Researcher: The target is a VRR-NUC domain containing protein from an uncultured Caudovirales phage, possibly just one domain of it.

Its sequence: MTPEGLVKKTIKAMLSHHKVYYTMPLGAGFGVAGVPDFLCCVDGVFLAVEAKAGKGKTTALQDRQLAAIQAAGGHALVIREKNINELEEKLIWIKQNSTALRR

The starting binder, a nanobody: QVQLAETGGGLVQPGGARTLSCAASESISSDQINGWYRQAPGKPRELVAEILLGDFIIYGDSLKGRFTISRDNAANTVNLQMNNLAPEDTALYYCNAEFSSESDDNDYWGQGTQVTVSS

This is the structural model for those sequences.
Amino acid sequence: MTPEGLVKKTIKAMLSHHKVYYTMPLGAGFGVAGVPDFLCCVDGVFLAVEAKAGKGKTTALQDRQLAAIQAAGGHALVIREKNINELEEKLIWIKQNSTALRR
Amino acid sequence: QVQLAETGGGLVQPGGARTLSCAASESISSDQINGWYRQAPGKPRELVAEILLGDFIIYGDSLKGRFTISRDNAANTVNLQMNNLAPEDTALYYCNAEFSSESDDNDYWGQGTQVTVSS
Repeated sequence: MTPEGLVKKTIKAMLSHHKVYYTMPLGAGFGVAGVPDFLCCVDGVFLAVEAKAGKGKTTALQDRQLAAIQAAGGHALVIREKNINELEEKLIWIKQNSTALRR
Repeated sequence: QVQLAETGGGLVQPGGARTLSCAASESISSDQINGWYRQAPGKPRELVAEILLGDFIIYGDSLKGRFTISRDNAANTVNLQMNNLAPEDTALYYCNAEFSSESDDNDYWGQGTQVTVSS
């Protein structure tokens, strides 16, 4: 399992623990380029999560997708080893505020 | 050379407790130890507990809250506290570590430690 694989495994475990619906879009030459690794519905709130490991960086296409999601009123995170707990904090915060955030 | 050392197994009475310890040798850290698994004779290997990034923990379904996993960075170990042991907990217990570098991707299993709960 690669370092990014461990980040993704941890993200999946956190999403499942919090009963979040999510999908992992395939990037095999189909669909929109730069789509985040995880597209999530958290109590009706849209959250995208991009997984990175080590010194990996988001691409320009990924940055554009994350910005477009935020501009549309969704939430976006880039998650790596050092900030893995930020995901769980965000999930808890969304769930505590979900009625207001859906409006 | 990366090696994992499981300790703490042995014979225990029903209702008893045990702490298993998984230590990595050399420069590998306890951060890279995934967790504990077990295999009873004639059964498939099952997840006991995993400790993921940020110390996020997954337990196997059959443990009924009797087991607790923890990481001890000072001792460079991942430990499994087992309480209220029953004969169905009799198994060979292993730990696992996964490690990737720019040139390498390695999966390491320990030799295992036997826990036997007398009937």

Where is the site?

Modeller: It is mostly helical, covering the target's N-terminal stretch from Met1 to His17 and a patch around Glu81, Ile84 and Glu88. Numbering is sequential along each chain, with no antibody scheme. All structures and outcomes here come from computer prediction, not from an assay.

Researcher: Every substitution is in the nanobody. Leu53, in CDR2, rests against the target's Leu6, Val7, Thr10, Glu81 and Ile84. What does Leu53 to Val do?

Modeller: The calculation disfavors it. Valine keeps those neighbors and adds a backbone hydrogen bond to Thr10, but binder Phe56 loses the target's Glu88. The shorter side chain may fit less snugly in this design.

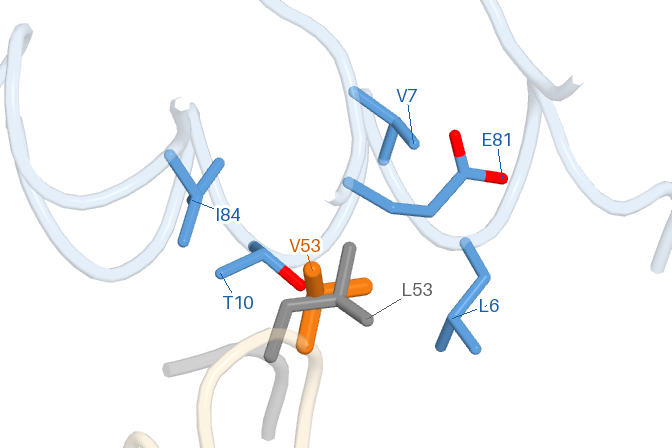
Leu53 to Val near target Leu6, Val7, Thr10, Glu81 and Ile84, with the old side chain gray, the new orange and target residues blue. Here and below, any dashes link polar atoms that lie close in one sampled model; the text counts only contacts that most of the models share.

Researcher: Glu102, in CDR3, has no steady contact with the target. And Glu102 to Asp?

Modeller: It is predicted to be harmless, with no gain. Aspartate keeps the charge and also stays clear of the target.

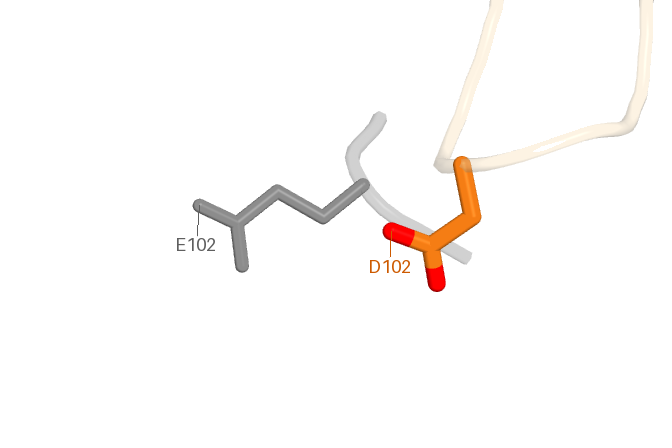
Glu102 to Asp, with the old binder laid onto the new pose and no target residue near enough to draw.

Researcher: One mutant combines Phe56 to Ile with Ser100 to Asp. Phe56, in CDR2, lies against the target's Ala13, Met14, His17 and Glu88. Ser100, in CDR3, touches target Thr2 and hydrogen-bonds to the Met1 backbone.

Modeller: The pair is strongly disfavored, and the binder cannot be placed reliably. Losing the ring or adding the charge could each be responsible.

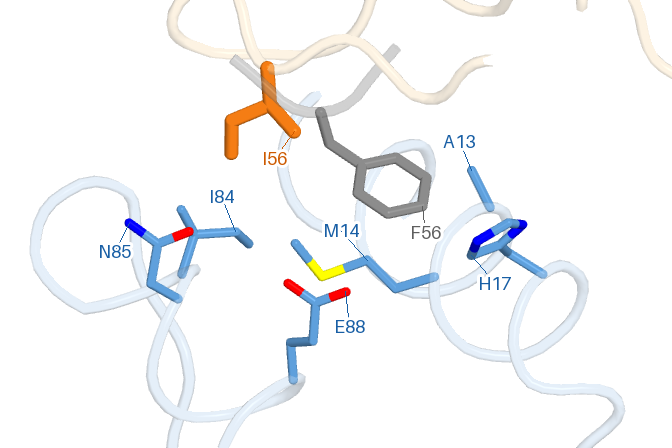
Phe56 to Ile beside target Ala13, Met14, His17 and Glu88.

Researcher: What about Gly54 to Asn? This CDR2 glycine only grazes the target's Ile84 and Asn85.

Modeller: That is computed to be unfavorable, and the pose becomes uncertain. The loop may need glycine's flexibility, or lack room for a side chain.

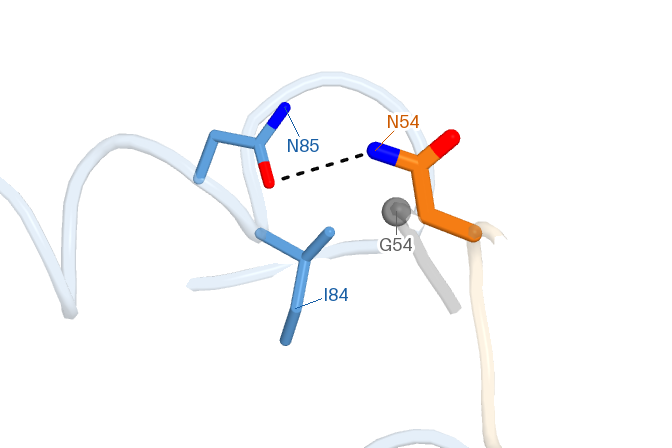
Gly54 to Asn beside target Ile84 and Asn85.

Researcher: How does Phe56 to Thr fare, replacing the ring that meets target Ala13, Met14, His17 and Glu88?

Modeller: It is predicted to be very harmful, with no dependable pose. A small polar side chain probably cannot cover that surface.

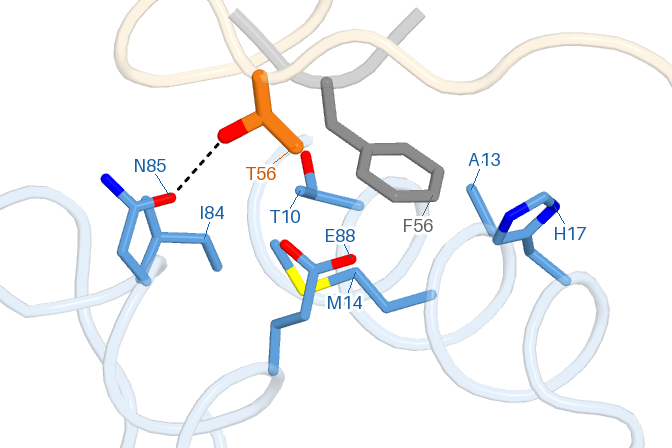
Phe56 to Thr near target Ala13, Met14, His17 and Glu88.

Researcher: Asp105, in CDR3, hydrogen-bonds to the backbone of target Met1. What happens with Asp105 to Thr?

Modeller: The calculation is indifferent. Threonine simply leans on Met1, and both Asp105's and Ser100's hydrogen bonds to it disappear, suggesting they contribute little.

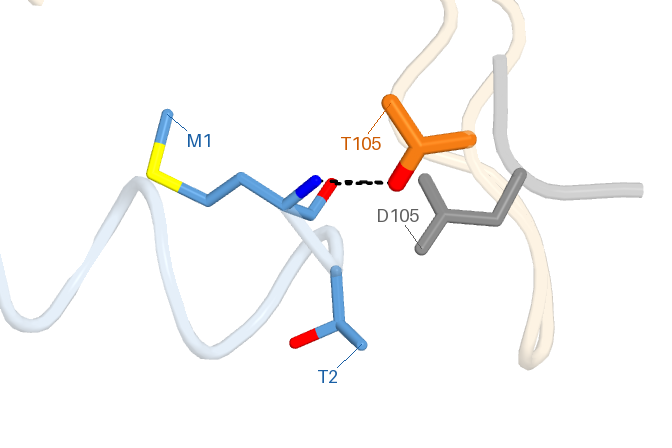
Asp105 to Thr beside target Met1 and Thr2.

Researcher: And Asp105 to Trp, at that same contact with Met1?

Modeller: It too is computed to be neutral. The ring touches target Met1 and Thr2, and the same hydrogen bonds go. This position seems tolerant of size.

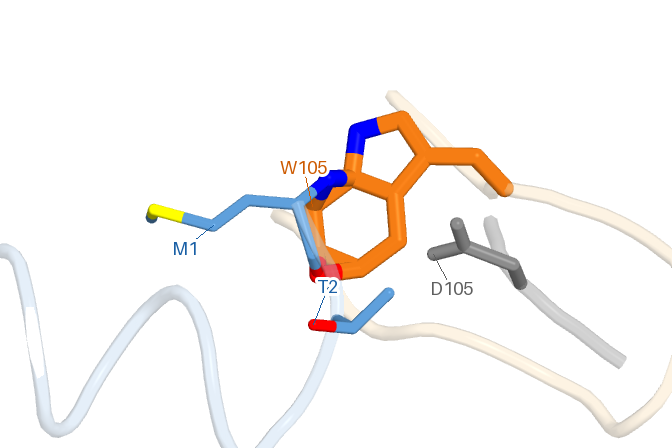
Asp105 to Trp beside target Met1 and Thr2.

Researcher: Ile58, in CDR2, touches the target's Ala13. What of Ile58 to Phe?

Modeller: The calculation strongly disfavors it and yields no trustworthy arrangement. The larger ring may crowd the helix.

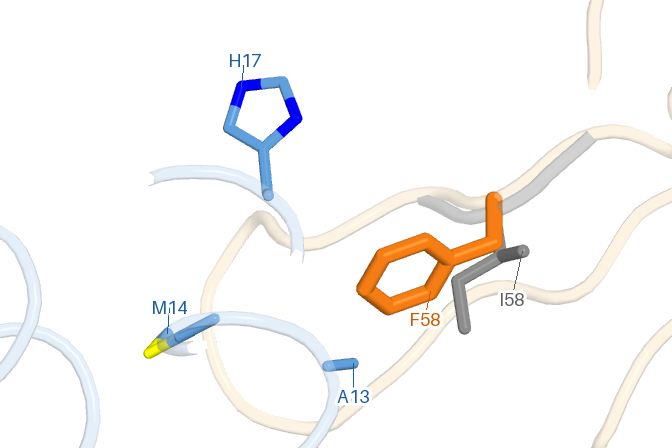
Ile58 to Phe, laid onto the earlier pose, near target Ala13, Met14 and His17.

Researcher: Another mutant has Phe56 to Gly and Glu98 to Pro. Phe56 covers target Ala13, Met14, His17 and Glu88, while Glu98, in CDR3, touches target Met1.

Modeller: Together they are computed to be highly unfavorable, leaving the placement unresolved. Glycine removes the ring and proline may distort CDR3, but their effects cannot be separated.

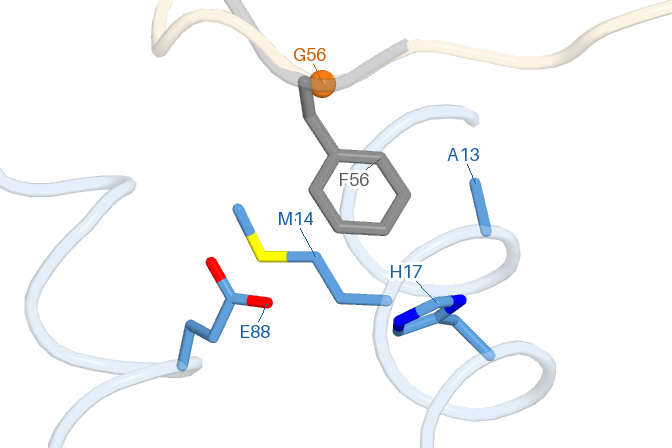
Phe56 to Gly, laid onto the earlier pose, near target Ala13, Met14, His17 and Glu88.

Researcher: What about Phe56 to Asp alone, facing those same target residues?

Modeller: It is predicted to be very harmful, again without a reliable pose. Aspartate likely gives up nonpolar contact while bringing a negative charge near target Glu88.

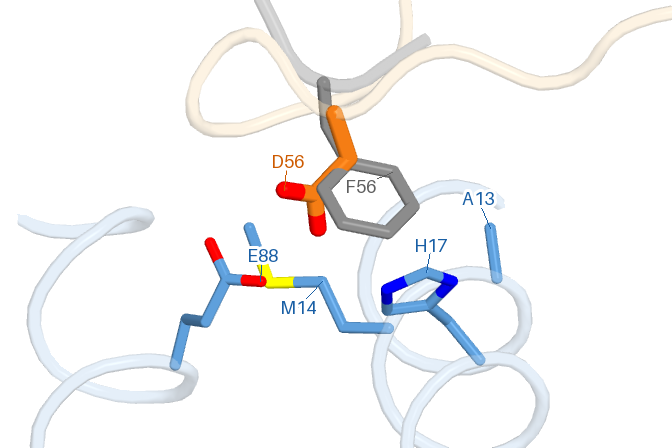
Phe56 to Asp, laid onto the earlier pose, near target Ala13, Met14, His17 and Glu88.

Researcher: Asn34, by CDR1, just brushes target Met1. How does Asn34 to Tyr do?

Modeller: It is strongly favored and becomes the best design so far. Tyrosine itself makes no steady target contact. Binder Ile33 now meets the target's Leu6 and Lys9, and binder Leu52 reaches Ala13, while Ile58 leaves Ala13 and Ser100 loses its hydrogen bond. The effect seems indirect, perhaps a reseating of the loops.

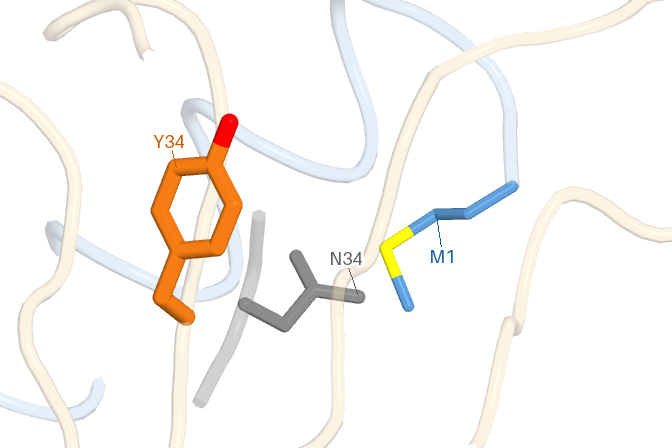
Asn34 to Tyr near target Met1.

Researcher: Building on Tyr34, a mutant pairs Leu53 to Ile with Gly54 to Asn. Here Leu53 touches target Leu6, Val7, Thr10 and Ile84, and the backbones of Leu53 and Gly54 hydrogen-bond to target Thr10 and Asn85, respectively.

Modeller: The calculation disfavors the pair. Ile53 trades target Val7 for Glu81, and Asn54 loses the hydrogen bond, only skimming the target. Binder Phe56 gains Thr10 but loses Glu88, and Ile58 reaches His17. Asn54 is suspect from its earlier result, though it isn't isolated here.

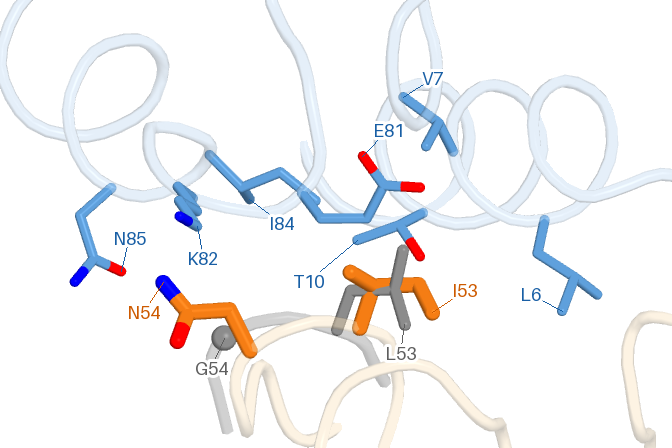
Leu53 to Ile and Gly54 to Asn near target Leu6, Val7, Thr10, Glu81, Ile84 and Asn85.

Researcher: And Phe56 to Tyr, where the ring sits against target Ala13, Met14, His17 and Glu88?

Modeller: It is computed to be highly unfavorable. Tyrosine keeps those contacts except Glu88, and binder Leu52 loses Ala13. The added hydroxyl may be hard to accommodate, so an aromatic ring alone appears insufficient.

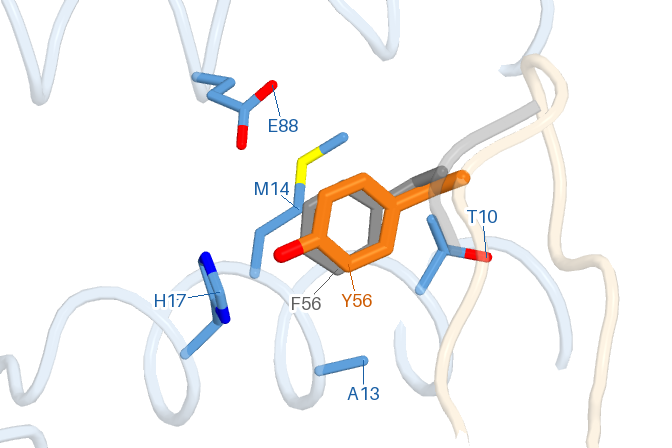
Phe56 to Tyr near target Thr10, Ala13, Met14, His17 and Glu88.

Researcher: Ser100 now rests on the target's Pro3 and Leu6. What does Ser100 to Gly do?

Modeller: It is predicted to be helpful and is carried forward with Tyr34. Glycine only lightly touches target Met1, Thr2, Pro3 and Leu6. The contacts don't explain the gain, though CDR3 may settle more easily.

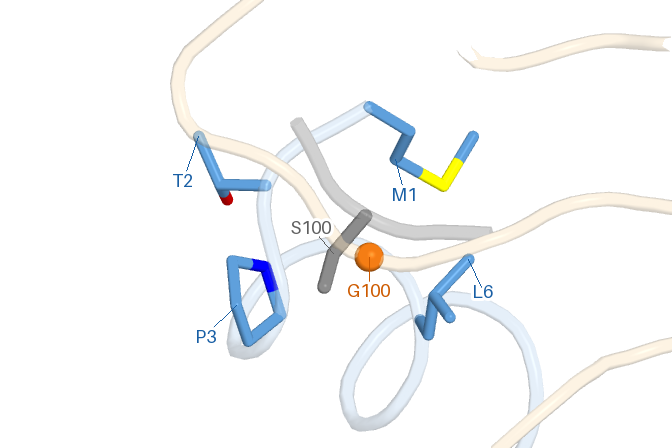
Ser100 to Gly near target Met1, Thr2, Pro3 and Leu6.

Researcher: What about Leu53 to Val together with Phe99 to Ile? Leu53 now touches target Leu6, Val7 and Thr10, and Phe99, in CDR3, grazes target Met1 and Leu6.

Modeller: The calculation favors this mutant, making it the best design so far. Val53 keeps the backbone hydrogen bond to Thr10, drops Val7 and gains Glu81 and Ile84, while Ile99 remains peripheral. Binder Asp31 approaches target Glu81, Leu52 loses Ala13, and Gly54 loses its hydrogen bond. Valine alone was disfavored earlier, so either Ile99 or the changed background may make the difference.

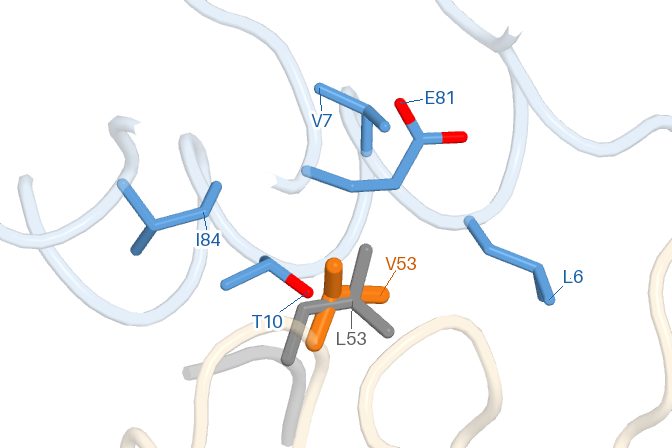
Leu53 to Val near target Leu6, Val7, Thr10, Glu81 and Ile84.

Researcher: Take Phe56 to Ile with Gly100 to Phe. Phe56 contacts target Ala13, Met14 and His17, and Gly100 skims the target's N-terminus.

Modeller: They are predicted to be very harmful, and no convincing pose emerges. That fits the other Phe56 replacements, although bulk at position 100 could also contribute.

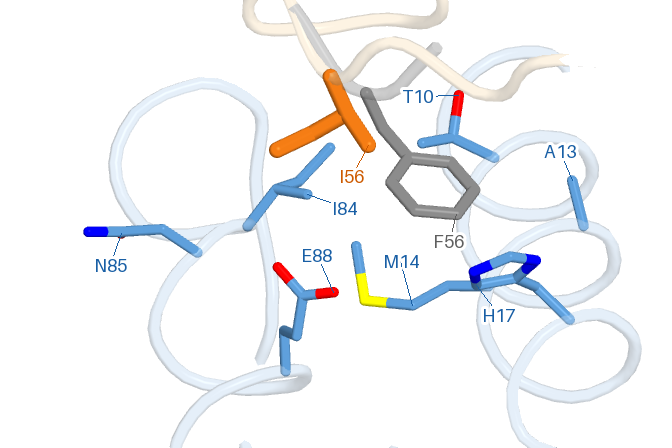
Phe56 to Ile near target Ala13, Met14, His17 and Glu88.

Researcher: Ile28, in CDR1, has no lasting target contact. And Ile28 to Val?

Modeller: It is computed to be neutral and isn't kept. Valine also stays off the target, though binder Glu98 gains a contact with target Lys9.

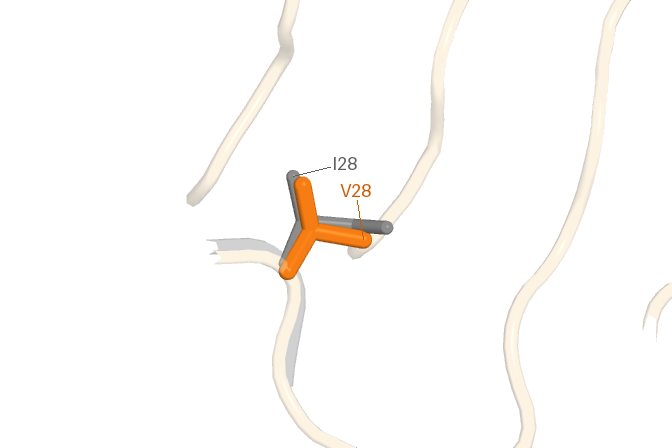
Ile28 to Val, with no target residue near enough to draw.

Researcher: Asp31, in CDR1, touches target Glu81, placing like charges together. What of Asp31 to Arg?

Modeller: The prediction is essentially unchanged, so Asp31 stays. Arginine touches Glu81 without forming a salt bridge, and binder Leu52 loses target Lys9. The repulsion may have cost little.

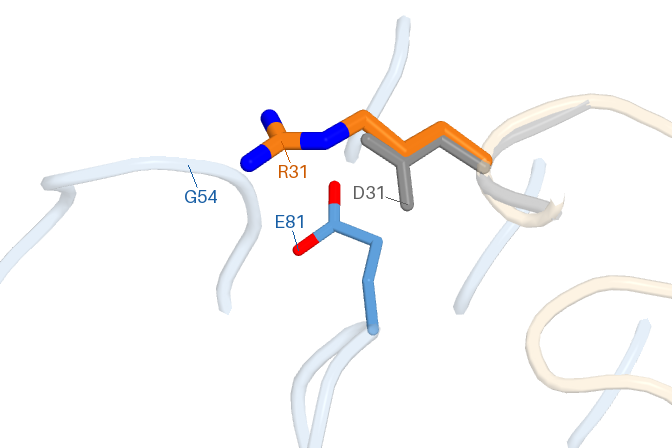
Asp31 to Arg near the target's Gly54 and Glu81.

Researcher: Which design is best overall?

Modeller: The one carrying Asn34 to Tyr, Leu53 to Val, Phe99 to Ile and Ser100 to Gly. The calculation strongly favors it over the start and models its interface confidently.

Its sequence: QVQLAETGGGLVQPGGARTLSCAASESISSDQIYGWYRQAPGKPRELVAEILVGDFIIYGDSLKGRFTISRDNAANTVNLQMNNLAPEDTALYYCNAEIGSESDDNDYWGQGTQVTVSS

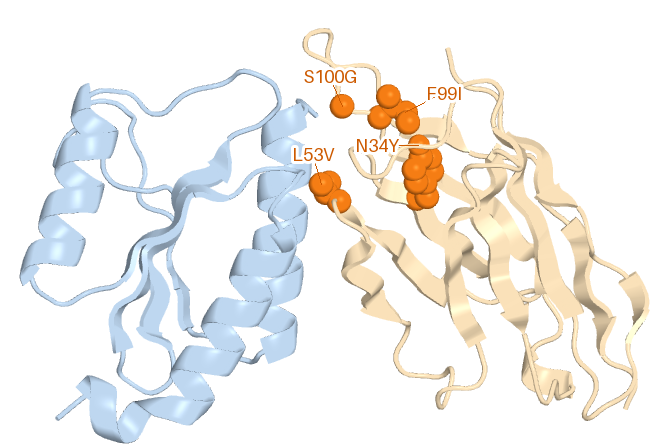
The whole final complex, target pale blue and binder pale orange, with side chains that differ from the start as orange spheres.

Researcher: What does this target want from a binder?

Modeller: The predictions favor nonpolar side chains along its N-terminal helix, mainly from CDR2. Phe56 covers the target's Ala13, Met14 and His17, with Ile58 also at His17. Leu52 meets Lys9 and Thr10, Ile33 meets Leu6 and Lys9, and a compact aliphatic residue at 53 lies between Leu6, Thr10 and Ile84. Acidic Glu50 and Glu98 form salt bridges with target Lys9, while Ser101 and Asn106 hydrogen-bond to the Met1 backbone.

They also favor Tyr34, apparently as indirect support, and glycine at 54 and 100, with Val53 and Ile99 supported only as a pair. Binder positions 28, 31, 102 and 105 tolerate the substitutions tried. They argue against asparagine at 54, phenylalanine at 58 and, above all, replacing Phe56, even with tyrosine.